# Designing a minibinder against the bacterial transcriptional repressor NrdR

Target sequence: MRCPKCQSLKSSVIDSRQAEDGNTIRRRRSCDQCGQRFTTYERIEEKTLVVVKKDGTREQFSREKIFNGIIRSAQKRPVSTDDIDEVVNRIEQKVRAQGA

Starting binder: GDEEEIEEILEDFFDVAFNAVKEAFGGKDEEEEKKEKEKDDNEIVISQKTLAIIIAFDLLARNSPLFKKALKHPKFKKLFKRFLKKL

Computed backbone of the complex, before any changes:
């Protein structure tokens, strides 16, 4: 892991702990060259969500784009911003589960 | 009647969902056909239509106790297929 101060690739792990989400390992590192301490996070790489449009073109799934799209589309409907955020979270989870 | 009421519920939430997907991704000026032969085993692919359906059902489940009643209506499948044909 590259040191943020001196750019050395040599560092040592001082401490490792699983984050509360169970999916992330938090590591405290010390640079072997300059002694700079820094924290790194390790997680399993997530697959990319790709949306195929009607014309066949592909675009990466974006939570922000979906959120804003719902806001613009729902301005006449009784749907709160908090509800939209929760919907976006559940939609992403459902789509990822479909592909797993 | 009941049929009209179900149609309004479907229209309200499916309009939001389909328009949301259209607003989010656009349909024309995006990078056309740039998907060739990258490593696809690291991708989860979903159609725009399927995504909108998932959004619509989630919104219905959250905002409509009428959704469960609508699902039991004998004409629900006909009305639902009609909306699927629209978009």
């Amino acid at each position: 892991m590259r040191c943020p101060k001196c750019q050395s690739l040599k560092s040592s792990v001082i401490d490792s702990r699983q984050a509360e989400d169970g999916n992330t390992i938090r590591r405290r590192r010390s640079c072997d060259q300059c002694g700079q301490r820094f924290t790194t996070y390790e997680r399993i790489e997530e697959k990319t969500l790709v949306v195929v449009k009607k014309d066949g073109t592909r675009e990466q799934f974006s939570r922000e784009k979906i959120f804003n799209g719902i806001i613009r589309s729902a301005q006449k409907r009784p749907v709160s911003t908090d509800d939209i955020d929760e919907v976006v979270n559940r939609i992403e989870q459902k789509v990822r589960a479909q592909g797993a | 009647g009941d049929e009209e009421e179900i149609e309004e519920i479907l229209e309200d939430f499916f309009d939001v969902a389909f328009n949301a997907v259209k607003e989010a991704f656009g349909g024309k000026d995006e990078e056309e056909e740039k998907k060739e032969k990258e490593k696809d085993d690291n991708e989860i692919v979903i159609s725009q239509k399927t995504l909108a359906i998932i959004i619509a059902f989630d919104l219905l489940a959250r905002n409509s106790p009428l959704f469960k009643k609508a699902l039991k209506h004998p004409k629900f499948k006909k009305l639902f297929k009609r909306f699927l044909k629209k978009l």

Every structure and every verdict on binding here comes from computation, not measurement.

## 1. What does lysine in place of the binder's Phe25 do?

Result: The replacement is predicted to be harmful, so the starting design remains the parent, the best design so far. Phe25, in the binder's first helix, rests against the target's Val51, Lys53, Glu59, Phe61 and Ile66 and makes a backbone hydrogen bond to Lys53. Lysine keeps only the packing on Lys53 and Glu59, and the binder's Gln48 loses a hydrogen bond to the backbone of target Lys54. Giving up nonpolar contact while putting a positive charge beside Lys53 probably explains the setback.

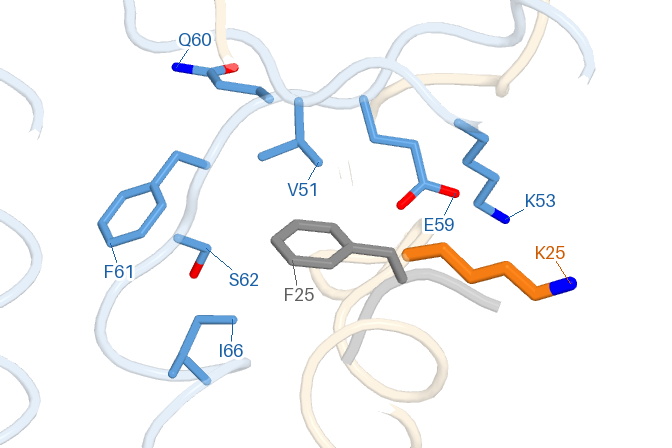
Lysine (orange) in place of Phe25 (gray), with target residues in blue, including Val51, Lys53, Glu59, Phe61 and Ile66. Each close-up shows one of several predicted models, with close polar atoms joined by dashes; the text counts only contacts that most of the models share.

## 2. How does leucine in place of the binder's Lys35 fare?

Result: It is predicted to be harmless but brings no gain, and the parent stays. Neither side chain at this loop position makes lasting contact with the target, so the added hydrophobic surface appears to go unused.

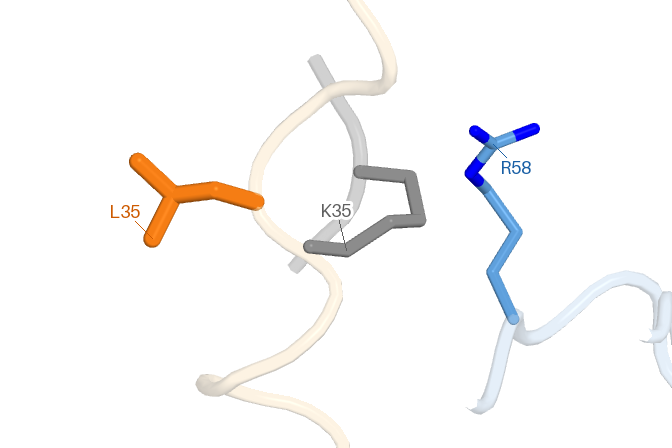
Leucine in place of Lys35, shown with the target's Arg58.

## 3. What happens with phenylalanine in place of the binder's Asn63?

Result: This replacement is predicted to be helpful, and the variant becomes the parent. Asn63, in the second helix, only grazes the target's Pro78 and Asp83, whereas phenylalanine packs against Val79, Asp83 and Val87. Nearby, the binder's Arg62 settles on target Val87, while its Asp58 shifts its packing from Val87 to Lys94. The ring likely covers a largely nonpolar patch that the small, polar asparagine leaves unused.

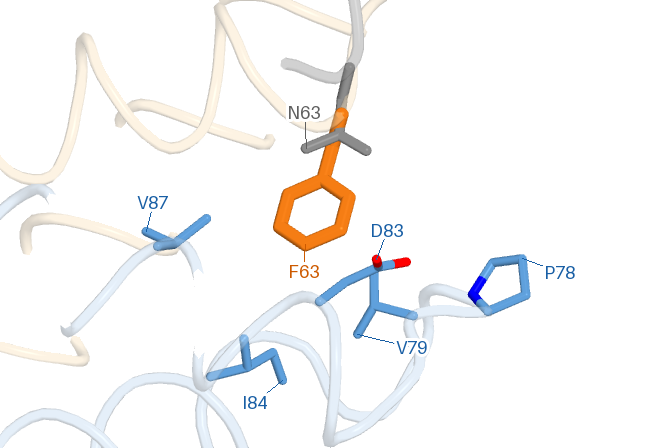
Phenylalanine in place of Asn63, with the target's Pro78, Val79, Asp83, Ile84 and Val87.

## 4. What comes of valine in place of the binder's Lys34?

Result: Predicted binding is about the same, making this a harmless replacement that is not kept. Lys34, in the loop, has no stable contact with the target, and valine merely brushes its Arg58. The binder's Phe25 loses its backbone hydrogen bond to target Lys53 without evident cost.

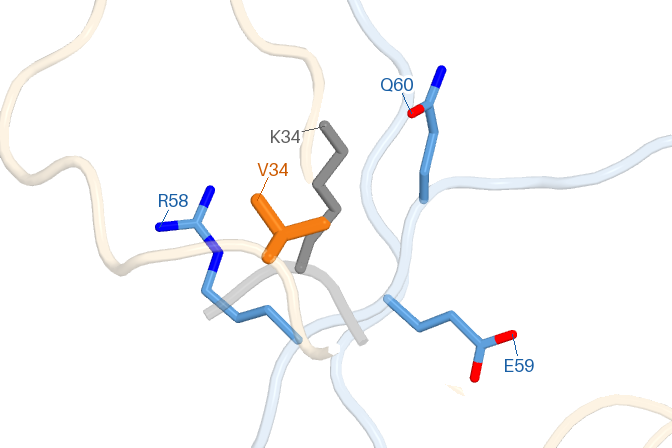
Valine in place of Lys34, with the target's Arg58, Glu59 and Gln60.

## 5. How does the binder respond to alanine in place of its Glu33?

Result: The variant is predicted to bind about as well as the parent, which stays. The loop glutamate scarcely reaches the target's Thr57, while alanine packs on its Arg58. One small contact from a presumably mobile loop seems too little to matter.

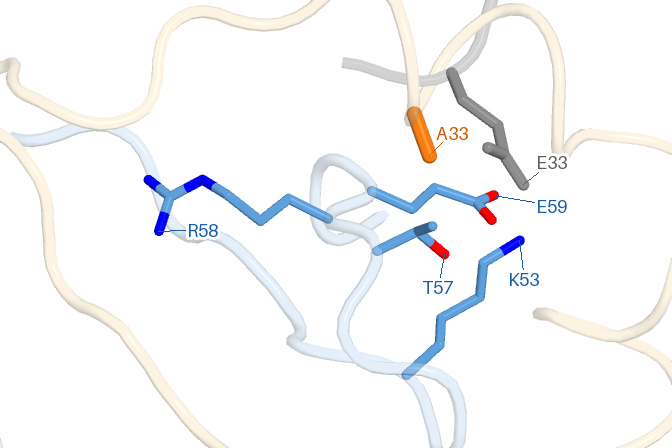
Alanine in place of Glu33, with the target's Lys53, Thr57, Arg58 and Glu59.

## 6. What does methionine in place of the binder's Phe25 do?

Result: Methionine is predicted to be harmless, though no improvement, and the parent keeps Phe25. The new side chain gives up the target's Glu59 and Ile66 but retains the packing on Val51 and Lys53, and the backbone hydrogen bond to Lys53 survives. The contrast with lysine suggests that an uncharged, hydrophobic side chain reaching Val51 matters more than an aromatic ring.

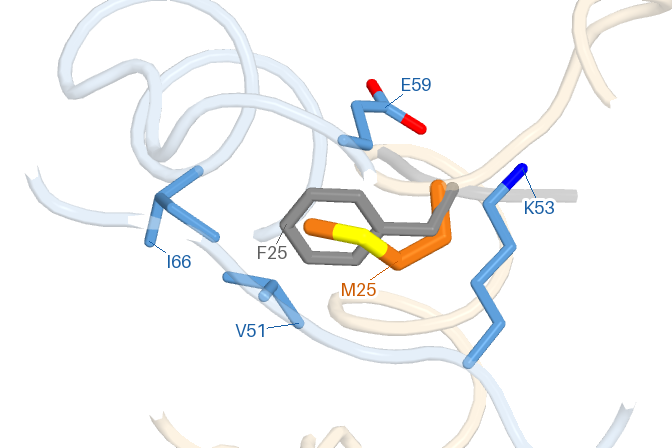
Methionine in place of Phe25, with the target's Val51, Lys53, Glu59 and Ile66.

## 7. What happens with phenylalanine in place of both Glu8 and Leu59 in the binder?

Result: Together they are predicted to be harmful, and neither is kept. Position 8, in the first helix, has no lasting target contact with either residue. In the second helix, Leu59 lightly touches the target's Ile70 and Val87, while phenylalanine packs on Ile70 and Val79. The binder's Phe25 also loses its backbone hydrogen bond to target Lys53, a loss tolerated in variant 4.

The contacts do not explain the decline. The ring at 59 might crowd its neighbors, or losing Glu8 might unsettle the helix, but the two effects cannot be separated.

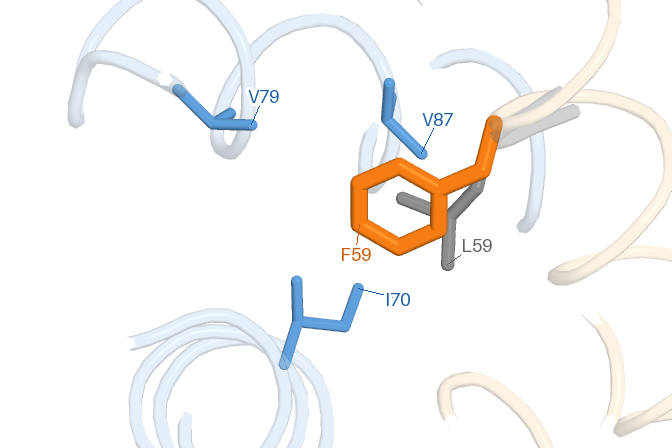
Phenylalanine in place of Leu59, with the target's Ile70, Val79 and Val87.

## 8. How do asparagine in place of the binder's Ala24 and lysine in place of its Glu32 fare?

Result: The pair is predicted to be helpful, and both pass into the new parent. Ala24, in the first helix, packs on the target's Lys65 and Ile66. Asparagine keeps Ile66 and adds a hydrogen bond to the backbone of Ser62. Position 32, in the loop, has no steady contact before or after.

Elsewhere, binder Asp12 gains a salt bridge with target Lys76, and binder Asp41 a backbone hydrogen bond to Lys47. The binder's Val16 takes over from its Ala20 in packing on target Ile70, while Ala20 and Phe25 lose their backbone hydrogen bonds to the target. Asparagine's new bond is a plausible contributor, but the charge reversal at 32 may also count, and neither replacement is tested alone.

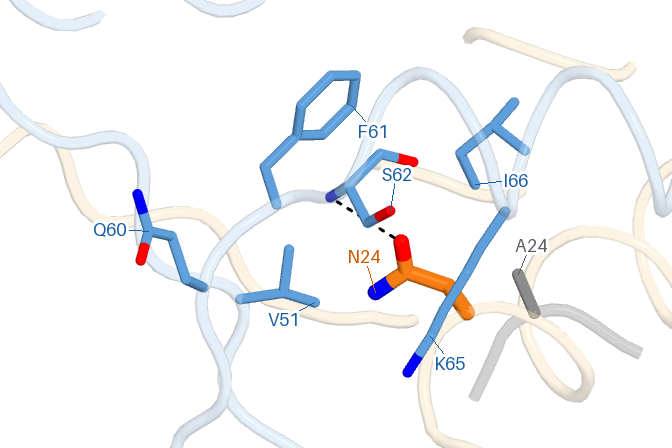
Asparagine in place of Ala24, with target residues including Gln60, Ser62, Lys65 and Ile66.

## 9. What comes of valine in place of both Ile54 and Ile55 in the binder?

Result: This double replacement is predicted to be harmful, so the parent keeps its isoleucines. Both second-helix positions still pack on the target's Ile91, but 54 loses Lys94 and 55 loses Ile66. Contacts along the first helix also reshuffle, with binder Asn24 moving its hydrogen bond from the backbone of target Ser62 to that of Lys65. Valine is one carbon shorter than isoleucine, so looser packing is a likely cause, though neither position can be singled out.

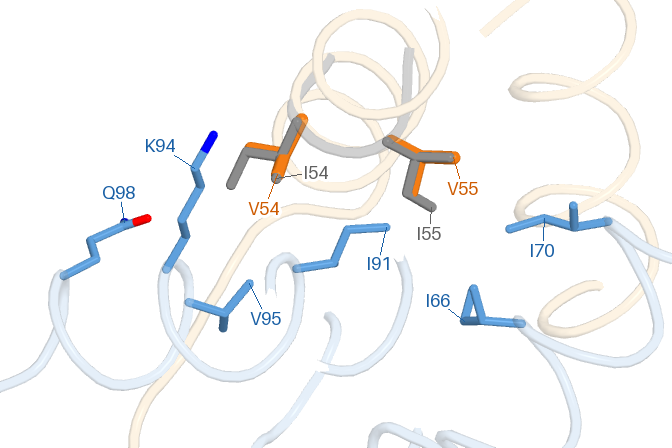
Valines in place of Ile54 and Ile55, with target residues including Ile66, Ile91 and Lys94.

## 10. What does valine in place of the binder's Ala20 do?

Result: The larger side chain is predicted to be harmless, with no advantage, and is not adopted. Ala20, in the first helix, packs on the target's Gly69, and valine reaches Ile66 and Ile70 as well. The binder's Phe13 and Phe25 also gain packing. However, its Glu23 leaves target Gly69, and its Asn24 leaves Ile66 and switches its hydrogen bond from Ser62 to Lys65. These gains and losses may cancel.

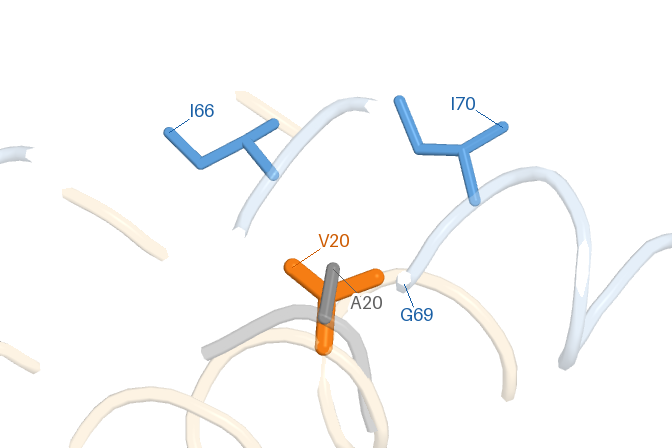
Valine in place of Ala20, with the target's Ile66, Gly69 and Ile70.

## 11. How does leucine in place of the binder's Glu30 fare?

Result: The prediction is essentially unchanged, and the parent stays. Neither residue holds a steady target contact from this loop position in this comparison, which may be why removing the charge is harmless.

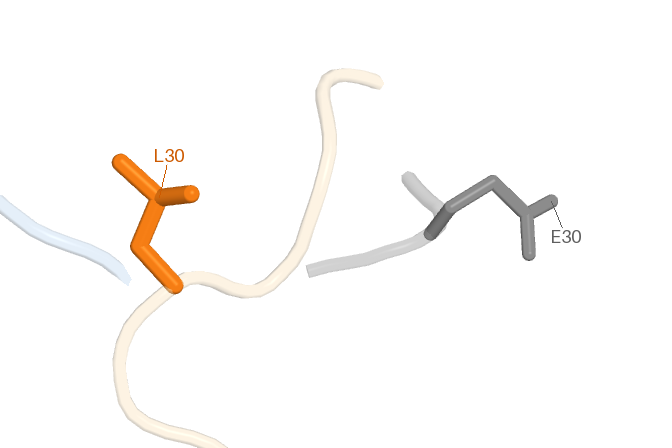
Leucine in place of Glu30, with the old binder overlaid on the new pose and no target residue near enough to draw.

## 12. What happens with arginine in place of the binder's Phe13?

Result: Arginine is predicted to be harmful and is dropped. Phe13, in the first helix, only skims the target's Arg77, but arginine brings a second positive charge close to it. The binder's Asp12 also loses its salt bridge with target Lys76, and its Val16 loses contact with Ala74. Repulsion probably disturbs this stretch of helix, showing how a position with little contact can still matter.

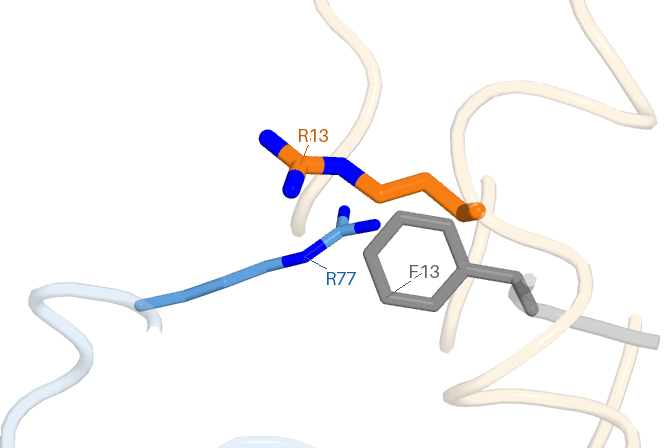
Arginine in place of Phe13, with the target's Arg77.

## 13. How does the binder respond to phenylalanine in place of its Asp29?

Result: The replacement is predicted to be harmless, no more, and the parent stands. Asp29, in the loop, has no persistent target contact, and the ring just grazes the target's Glu59. Unlike at position 63, phenylalanine seems to find no nonpolar patch to cover.

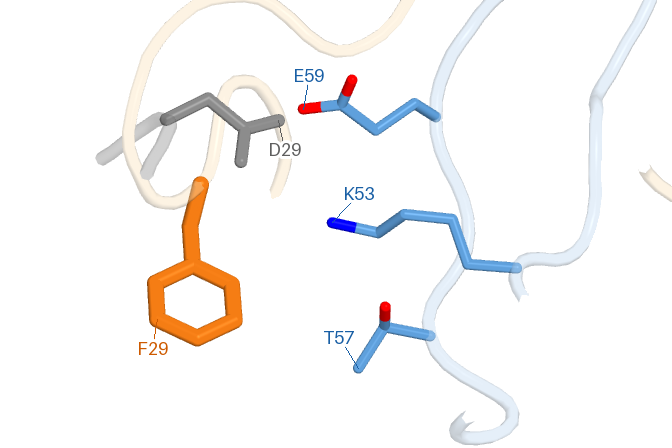
Phenylalanine in place of Asp29, with the target's Lys53, Thr57 and Glu59.

## 14. What comes of glutamine in place of the binder's Glu31?

Result: Predicted binding holds about level, so the parent is retained. The replacement removes a charge while preserving shape, and neither side chain engages the target steadily from this part of the loop.

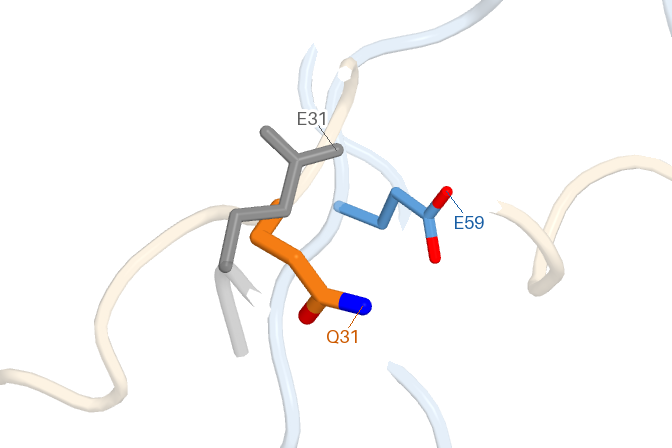
Glutamine in place of Glu31, with the target's Glu59.

## 15. What does methionine in place of the binder's Phe25 do in the current parent?

Result: Here it is predicted to be helpful, and the variant becomes the parent. Both side chains pack on the target's Val51, Lys53 and Glu59, so the contacts do not explain the gain. The same replacement is neutral in variant 6, whose parent lacks Asn24 and Lys32. Flexible methionine may fit better beside Asn24, and a neutral replacement can be worth retesting once its surroundings change.

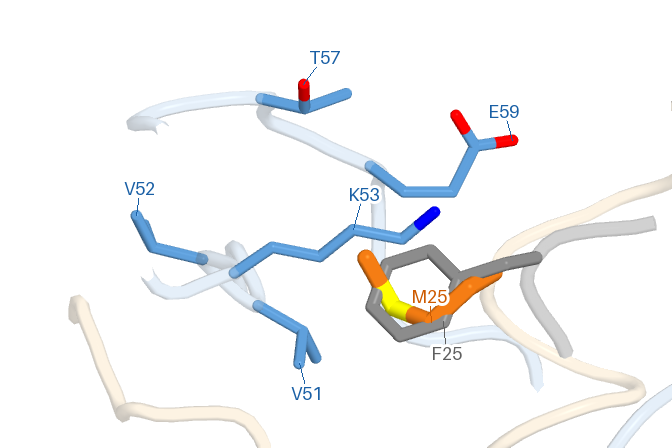
Methionine in place of Phe25, with target residues including Val51, Lys53 and Glu59.

## 16. How does threonine in place of the binder's Val45 fare?

Result: It is predicted to be harmless, without benefit, and the parent keeps valine. Val45, in the binder's strand, packs on the target's Val52, whereas threonine lightly touches Val50, Val52 and Arg58. Both are branched side chains suited to strands, so the backbone pairing with the target probably tolerates either.

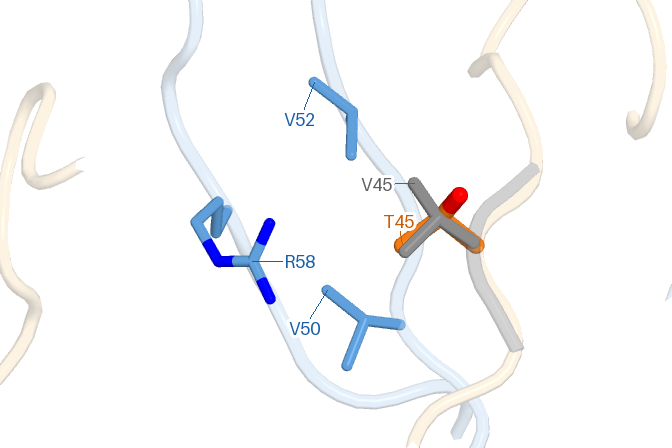
Threonine in place of Val45, with the target's Val50, Val52 and Arg58.

## The best design

Variant 15 is the best overall, with a confidently modeled interface and far better predicted binding than the start. It carries Asn24, Met25, Lys32 and Phe63.

Final binder: GDEEEIEEILEDFFDVAFNAVKENMGGKDEEKEKKEKEKDDNEIVISQKTLAIIIAFDLLARFSPLFKKALKHPKFKKLFKRFLKKL

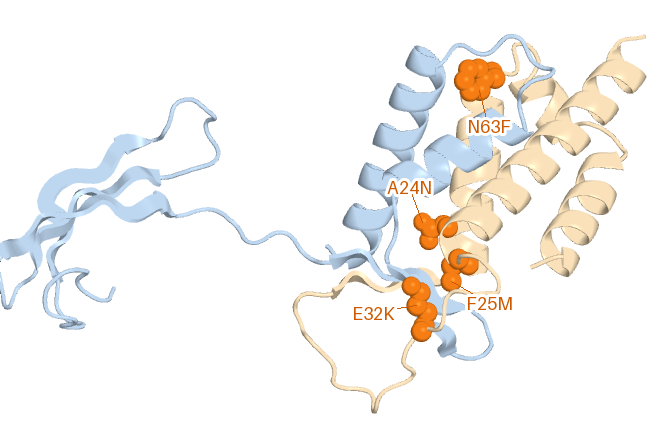
The final complex, with the target pale blue, the binder pale orange and the side chains that differ from the start as orange spheres.

## What does NrdR want from a binder?

The predictions favor a strand that pairs with the target's own, flanked by hydrophobic helix faces. Binder residues 42, 44, 46 and 48 make backbone hydrogen bonds with target Thr48, Val50 and Val52, while Ile44 and Ile46 add nonpolar packing.

On the binder's second helix, the models favor keeping isoleucines at 54 and 55 against target Ile91, and a large nonpolar side chain such as phenylalanine at 63 over Val79, Ile84 and Val87. On the first helix, they favor an uncharged, hydrophobic residue at 25 against target Val51, with methionine preferred in the final setting. Asparagine at 24 bonds to the target's backbone, though its benefit is seen only together with Lys32.

Complementary charges complete the modeled interface: binder Asp12 meets target Lys76 and Arg77, Glu23 meets Arg72, Glu43 meets Arg58, Asp58 meets Lys94, and Arg62 meets Asp83 and Glu86. None of these binder residues is tested by replacement.

The predictions argue against positive charge at binder positions 13 and 25, beside target Arg77 and Lys53, against shortening both isoleucines at 54 and 55, and against combining phenylalanines at 8 and 59. Single replacements in the binder's loop from 29 to 35 make little predicted difference.